User: The target is a cytochrome c domain-containing protein from Devosia epidermidihirudinis: MPSFVIASTTAYAEDNLPSASFTAAQAQRGHDQYRRNCLDCHGENLDDGEFGGAPLRGNSFRSKWFDSNADFLFDYMQAAMPPDRPGTLSDATYADILAYVLSRNNVAAGSAELPSNFDALAELMIRQ

The starting binder is a nanobody: QVQLQESGGGLVQPGGSLRLSCAASGSTSGIRVTGWYRQDPGKGRELVALIFYHGQTFYAGSVKGRFTISRDNAKNTVYLEMSSLKPEDTAVYYCNANYRESGRPLQVFWGQGTQVTVSS

Folding the sequences together gives this model.
């Protein structure tokens, strides 16, 4: 009787990773930090392109960042934002801001906080 | 520590091309993102292009289709190939890198900048 060794059905599809989630409290902290650090360029409604601030919601934002690993957007935020001093906020602050942005893009809050370390974020997909 | 050295700037006519290089030295294996920024006097700094450790790239809308970012891992060098240059591309171009090791805070390293001037 041959025993089946499961040949690698490559789990290379992106739907093998859990979806990124955050708590409502985390999104509230993120809103506060967004107002301090992001509002001038991105606006109260996350869709103000003034000063070259790209929209942080809507179709163009989702086409760039949804259905991809959460660490991509996290790394981007740290590389690019705030534009005069990129990478100067704490990891926790960037994660809180990311949680707020996701909450404004129809991602529902859950029971677990969005992590602030890149290893954990690489294991999460940004999905609606 | 990571040290970044830009090169390849200069004076070029409109429509011309330049290739910028950003050579990284030191402990480069933790680099997650390398990018190019530019700054005119009296204006804010502008993101130009990024390349991630897994090879994905991003471009500012003002340069998309004209600039290409690439990486040579053997040389630890990131390139910005700039074509169809316009006077509004005139700026000091800075390379930067986001460096991270698991369990440690983000470190950001900047080069000293290289001048690109586009004028007839």
């Amino acid at each position: 009787m041959p025993s089946f060794v499961i040949a690698s059905t490559t789990a290379y599809a992106e739907d093998n990773l859990p979806s990124a989630s955050f708590t409502a409290a985390q999104a509230q902290r993120g809103h506060d930090q967004y107002r301090r650090n992001c509002l001038d360029c991105h606006g109260e409604n996350l869709d103000d392109g003034e000063f070259g601030g790209a929209p942080l919601r809507g179709n163009s934002f989702r086409s760039k960042w949804f259905d991809s690993n959460a660490d991509f957007l996290f790394d981007y935020m740290q590389a690019a934002m705030p534009p005069d001093r990129p990478g100067t906020l704490s990891d926790a602050t960037y994660a809180d801001i990311l949680a707020y942005v996701l909450s404004r893009n129809n991602v529902a809050a859950g029971s677990a906080e969005l992590p602030s370390n890149f290893d954990a974020l690489a294991e999460l997909m940004i999905r609606q | 520590q990571v040290q970044l050295q830009e090169s390849g700037g200069g004076l070029v006519q409109p429509g011309g091309s330049l290739r910028l290089s950003c050579a990284a030295s030191g402990s480069t294996s933790g680099i997650r993102v390398t990018g190019w920024y530019r700054q005119d006097p009296g204006k804010g700094r502008e993101l130009v292009a990024l390349i991630f450790y897994h090879g994905q790239t991003f471009y500012a809308g003002s340069v998309k289709g004209r600039f290409t970012i690439s990486r040579d891992n053997a040389k630890n060098t990131v390139y910005l190939e700039m074509s169809s240059l316009k006077p509004e591309d005139t700026a000091v171009y800075y390379c930067n890198a986001n460096y991270r090791e698991s369990g440690r805070p983000l470190q950001v390293f900047w080069g000293q900048g290289t001048q690109v001037t586009v004028s007839s």

Where does it sit on the target?

Expert: It covers a largely helical surface. The target offers an aromatic patch (W65, F72, Y76) beside K64, the acidic D71 and D75, and a stretch from Q78 to A80. Its P86 and G87 loop, D91, F118 and D119 extend the site. Numbering runs sequentially along each chain, without an antibody scheme. Both the structures and each substitution's effect on binding are computed, not measured.

User: What does Q to V at position 56, in the binder's CDR2, do?

Expert: The mutant ranks about level with the start, which remains the working design. Both side chains rest against target F72, so the glutamine's amide seems dispensable.

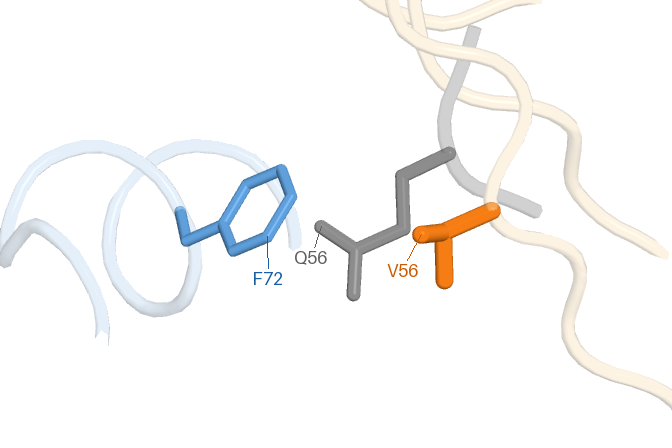
Q to V at position 56 beside target F72, with the old side chain gray, the new one orange and target residues blue. In every panel, a dashed line is a polar contact in that particular model; the text follows the consensus of the predictions, so the two can differ.

User: How about R to L at position 32 with S to G at position 102?

Expert: Predicted affinity is far lower. In CDR1, R32 forms salt bridges with target D71 and D75 and leans on F118, while S102 in CDR3 hydrogen-bonds to target D119. The mutant cannot be placed reliably, and either loss could be responsible.

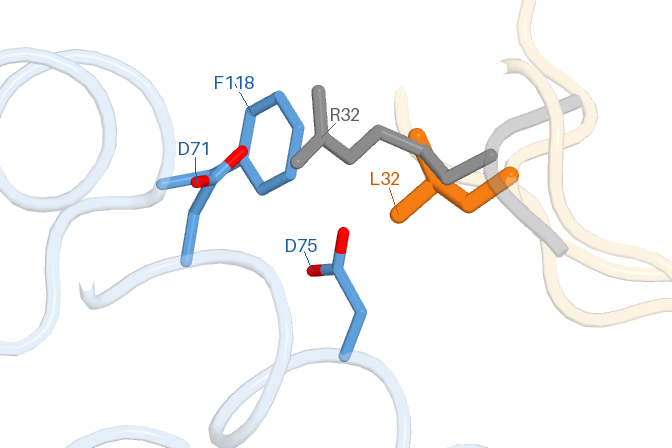
R to L at position 32, with target D71, D75 and F118.

User: And Y to F at position 53?

Expert: The ranking hardly moves. Without its hydroxyl, this CDR2 residue loses a hydrogen bond to target D71, and binder N98 also loses its bond to the target's Q78 backbone. Neither appears essential, but the working design keeps Y53.

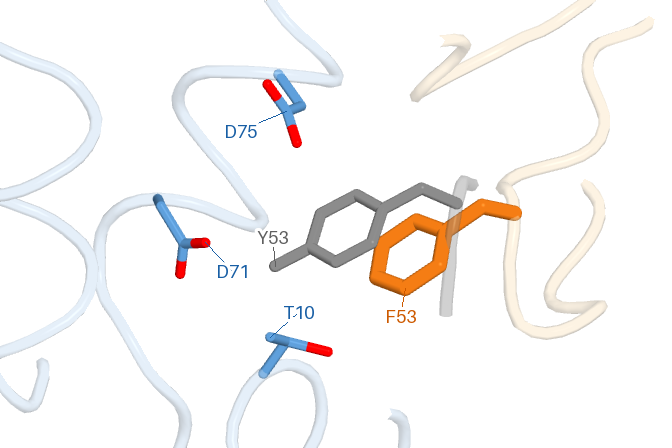
Y to F at position 53, near target D71 and D75.

User: What about Y to H at position 53 plus L to E at position 106?

Expert: This mutant comes out far behind in the prediction, with no dependable binding arrangement. It replaces the tyrosine bonded to target D71 and a CDR3 leucine lying against target Q78 and G87. A carboxylate near target D91 may be unwelcome, though the substitutions cannot be separated.

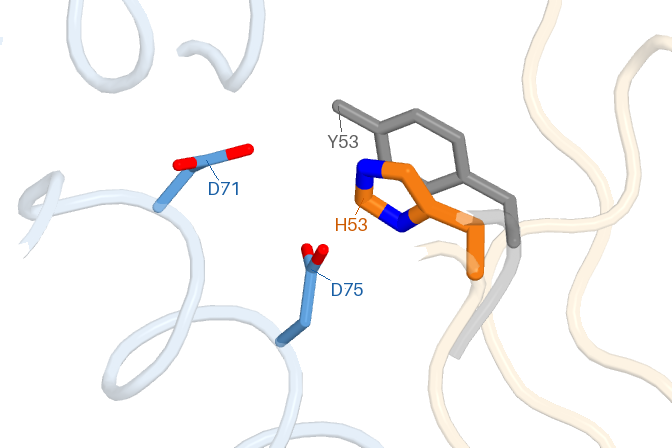
Y to H at position 53, with target D71 and D75.

User: Does Q to M at position 56 matter?

Expert: Predicted affinity is essentially unchanged, so Q56 stays. Methionine touches target W65 instead of F72, apparently an even trade between aromatic neighbours.

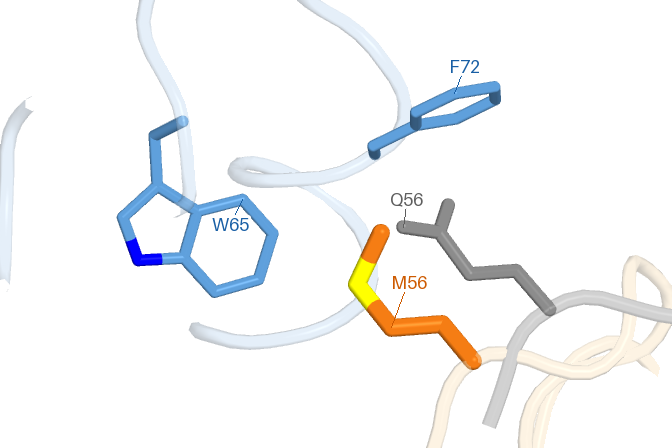
Q to M at position 56, with target W65 and F72.

User: What happens with R to N at position 100?

Expert: The modelled interface improves, and this becomes the working design. The CDR3 arginine's hydrogen bond to target Q78 and salt bridge with D91 disappear, while asparagine retains contact with F118. Binder R32 packs less against target D75, but the backbone of binder L106 gains a hydrogen bond to target D91. The shorter side chain may let the loop settle better.

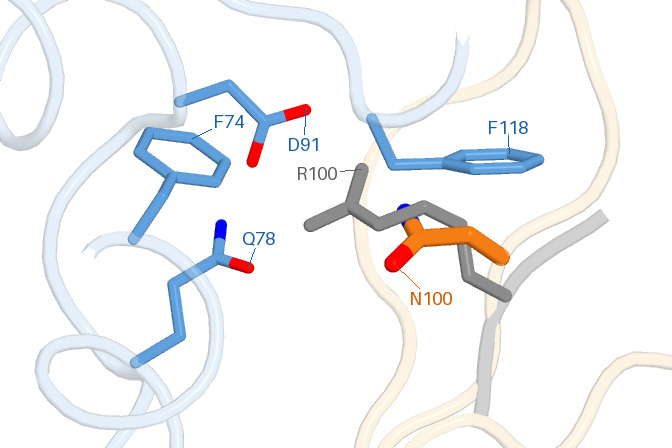
R to N at position 100, with target Q78, D91 and F118.

User: And F to W at position 52?

Expert: That mutant is expected to be a much weaker binder. F52, in CDR2, sits against target D75 and Y76. With tryptophan, no convincing complex emerges, perhaps because the larger ring lacks room.

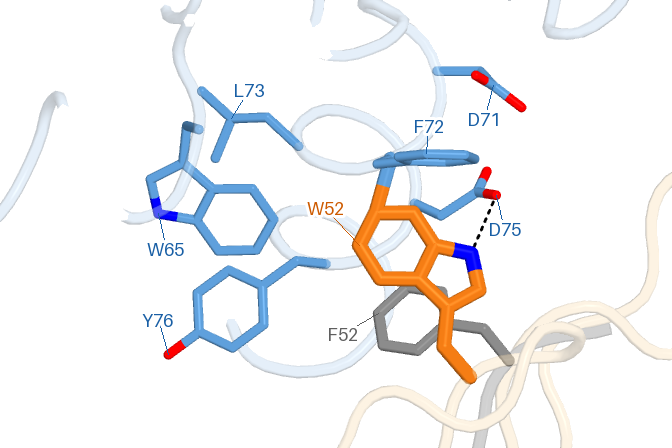
F to W at position 52, among target F72, D75 and Y76.

User: How does N to T at position 100 fare with P to F at position 105?

Expert: It ranks lower. Threonine only grazes target F118, where asparagine sat snugly, and phenylalanine, like proline, just brushes target D91. Lost packing without compensation is a plausible cause, but neither substitution is isolated.

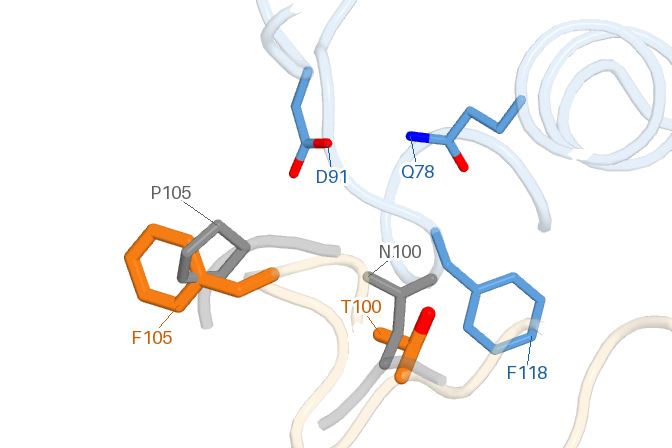
N to T at position 100 and P to F at position 105, with target Q78, D91 and F118.

User: What about F to L at position 52?

Expert: Leucine comes out ahead in the prediction and is carried forward. Its contact shifts from target D75 and Y76 to F72. Binder R32 regains its packing against target D75 and binder Q56 meets target W65, although binder W110 leaves target P86. A smaller hydrophobic side chain seems to fit better against this helix.

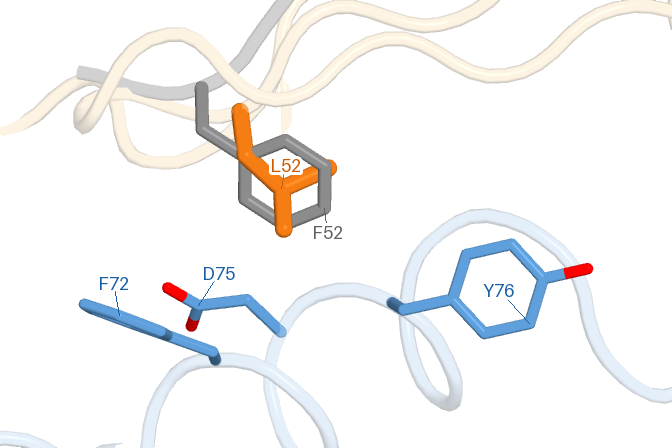
F to L at position 52, with target F72, D75 and Y76.

User: What does R to Y at position 32 do?

Expert: The modelled interface deteriorates sharply, leaving the binder's placement uncertain. Tyrosine has no positive charge to replace arginine's salt bridges with target D71 and D75, which probably explains the drop.

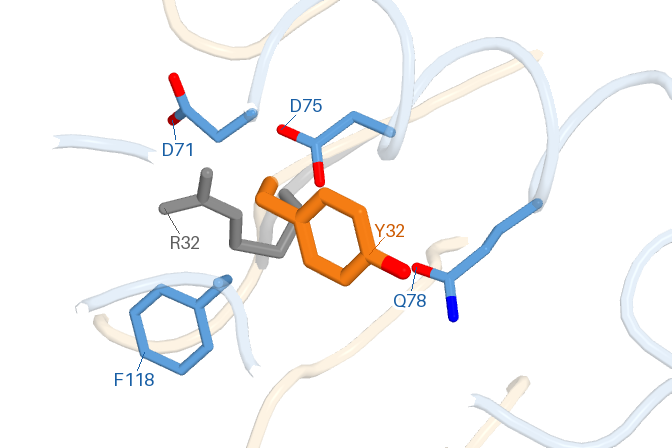
R to Y at position 32, overlaid on the earlier design's pose, with target D71, D75 and F118.

User: And R to N at position 32?

Expert: It ranks far lower too, again without a trustworthy pose. Asparagine is polar, but neutral and probably too short to span target D71, D75 and F118 as arginine does.

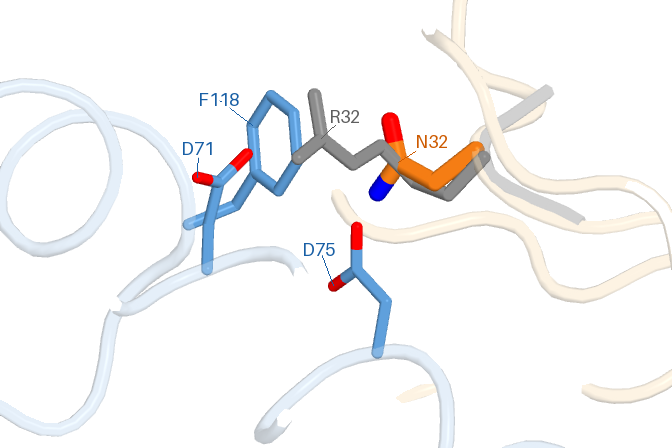
R to N at position 32, with target D71, D75 and F118.

User: How about R to K at position 32?

Expert: Predicted affinity is lower, though less drastically, and R32 stays. Lysine still reaches target F118 but loses the salt bridges with D71 and D75. Charge alone therefore seems insufficient: arginine's broad guanidinium group may be needed to engage the acidic pair.

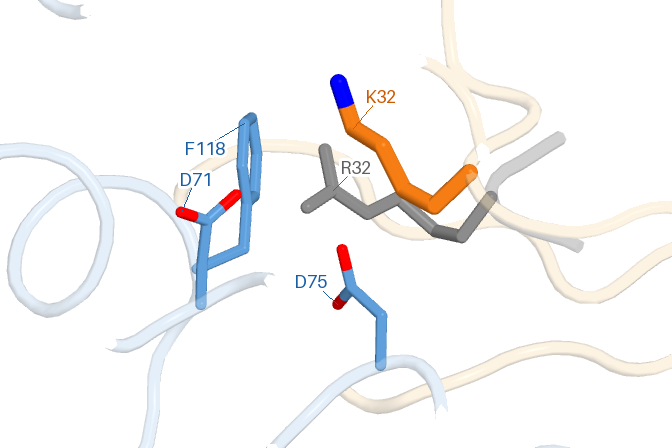
R to K at position 32, with target D71, D75 and F118.

User: What follows from N to L at position 98?

Expert: The mutant comes out behind in the prediction. This CDR3 position keeps touching target A79 but exchanges a hydrogen bond to the Q78 backbone for nonpolar contact. That bond seemed dispensable earlier, so leucine's bulk or hydrophobicity may matter more than its loss.

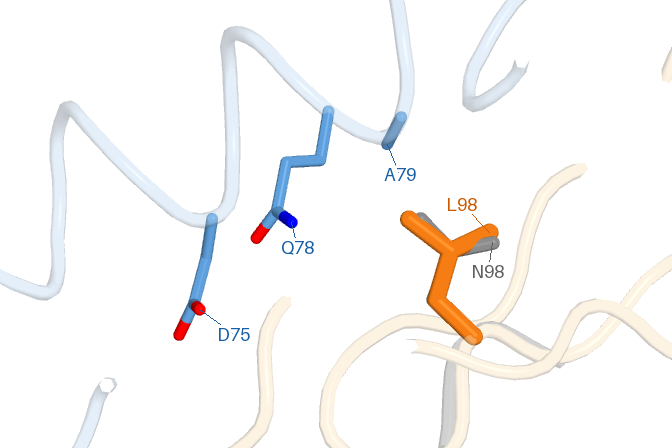
N to L at position 98, with target Q78 and A79.

User: And F to E at position 58?

Expert: This is expected to be a stronger binder and becomes the working design. The CDR2 phenylalanine lay against target W65 and Y76. Glutamate keeps the Y76 contact and forms a salt bridge with target K64, while binder L52 gains contact with target W65. This edge of the aromatic patch appears to reward a complementary charge.

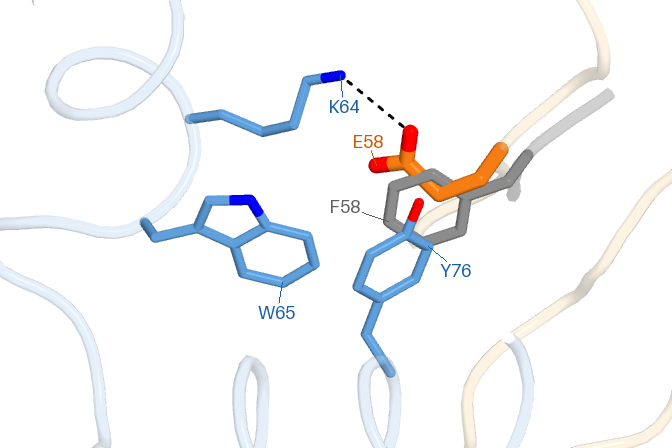
F to E at position 58, with target K64, W65 and Y76.

User: What about P to E at position 105 together with L to H at position 106?

Expert: The mutant ranks higher, and both substitutions are kept. Where proline scarcely reached the target, E105 lies against its S90 and D91 and hydrogen-bonds to the D91 backbone, despite their like charges. H106 adds hydrogen bonds to target Q78, D91 and the G87 backbone, and packs against Y94. Binder N100 now bonds to target Q78 as binder N98 loses its backbone bond there, and binder W110 returns to target P86. This mutant alone cannot assign the credit.

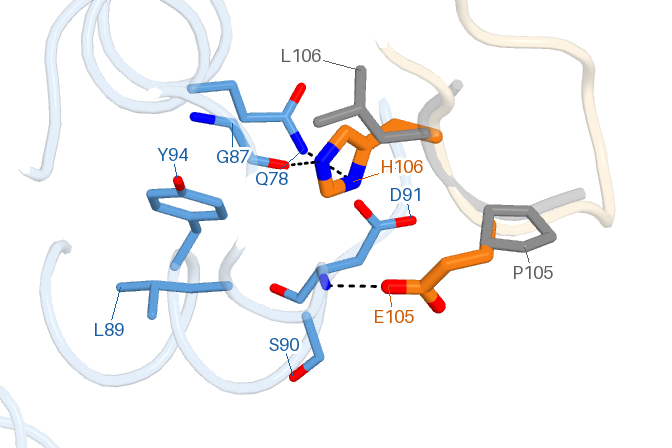
P to E at position 105 and L to H at position 106, with target Q78, G87, S90, D91 and Y94.

User: How does L to D at position 50 fare?

Expert: The modelled interface deteriorates. L50, in CDR2, nestles against target Y76 and A79, which aspartate hardly reaches. Binder N98 gains some packing, while E105 and H106 lose some. Placing a charge at this nonpolar spot is probably costly.

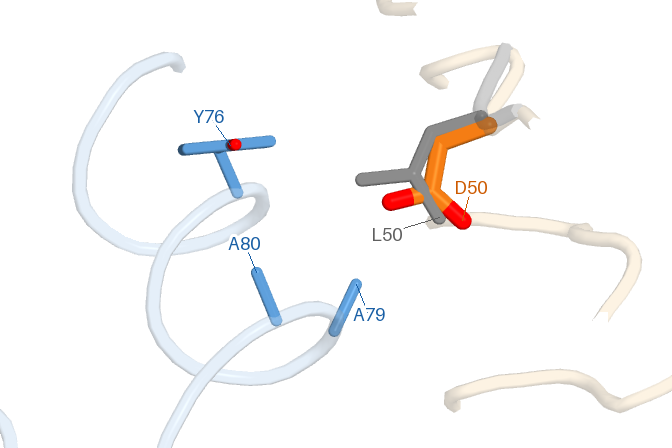
L to D at position 50, with target Y76, A79 and A80.

User: And H to L at position 106?

Expert: Predicted affinity is about the same, so the working design keeps H106. Leucine rests on target Q78 and G87 without histidine's hydrogen bonds, and bonding to Q78 passes from binder N100 back to N98. Because E105 remains, it probably supplies the earlier gain, however impressive histidine's contacts look.

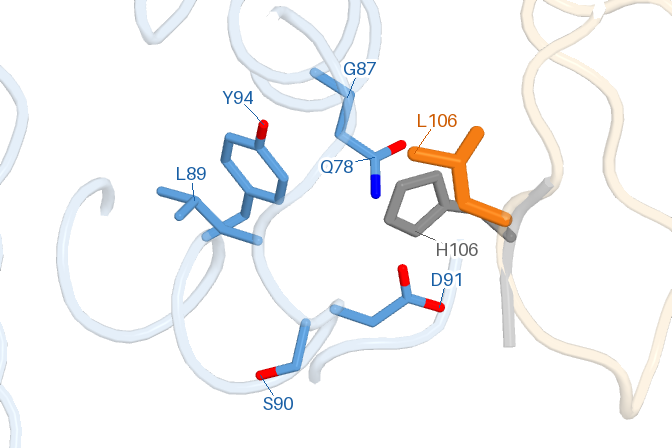
H to L at position 106, with target Q78, G87, D91 and Y94.

User: Which design is best overall?

Expert: The one carrying L52, E58, N100, E105 and H106, which ranks far above the start and has a confidently modelled interface: QVQLQESGGGLVQPGGSLRLSCAASGSTSGIRVTGWYRQDPGKGRELVALILYHGQTEYAGSVKGRFTISRDNAKNTVYLEMSSLKPEDTAVYYCNANYNESGREHQVFWGQGTQVTVSS

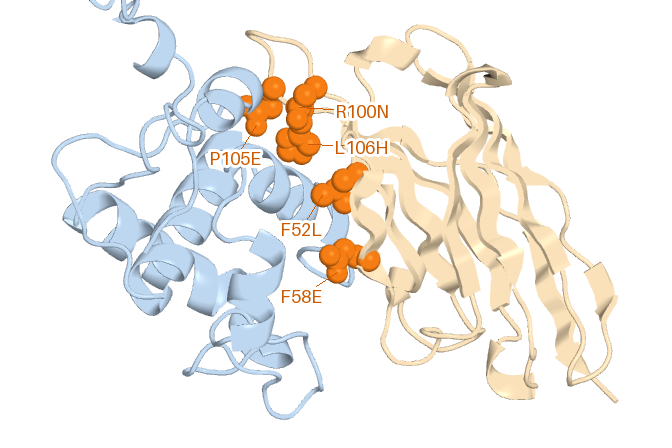
The final complex, with the target pale blue, the binder pale orange and side chains that differ from the start as orange spheres.

User: What does this target want from a binder?

Expert: The predictions favor arginine at binder position 32, facing target D71 and D75. They favor leucines at 50 and 52 against the aromatic patch, and glutamate at 58 beside target K64. In CDR3 they prefer asparagines at 98 and 100, near target A79, Q78 and F118, and probably glutamate at 105 by the target's D91 backbone.

There is some freedom: position 53 tolerates phenylalanine, 56 accepts valine or methionine, and 106 takes histidine or leucine. The changes to avoid are replacing R32, even with lysine, enlarging 52 to tryptophan, and putting aspartate at 50 or leucine at 98.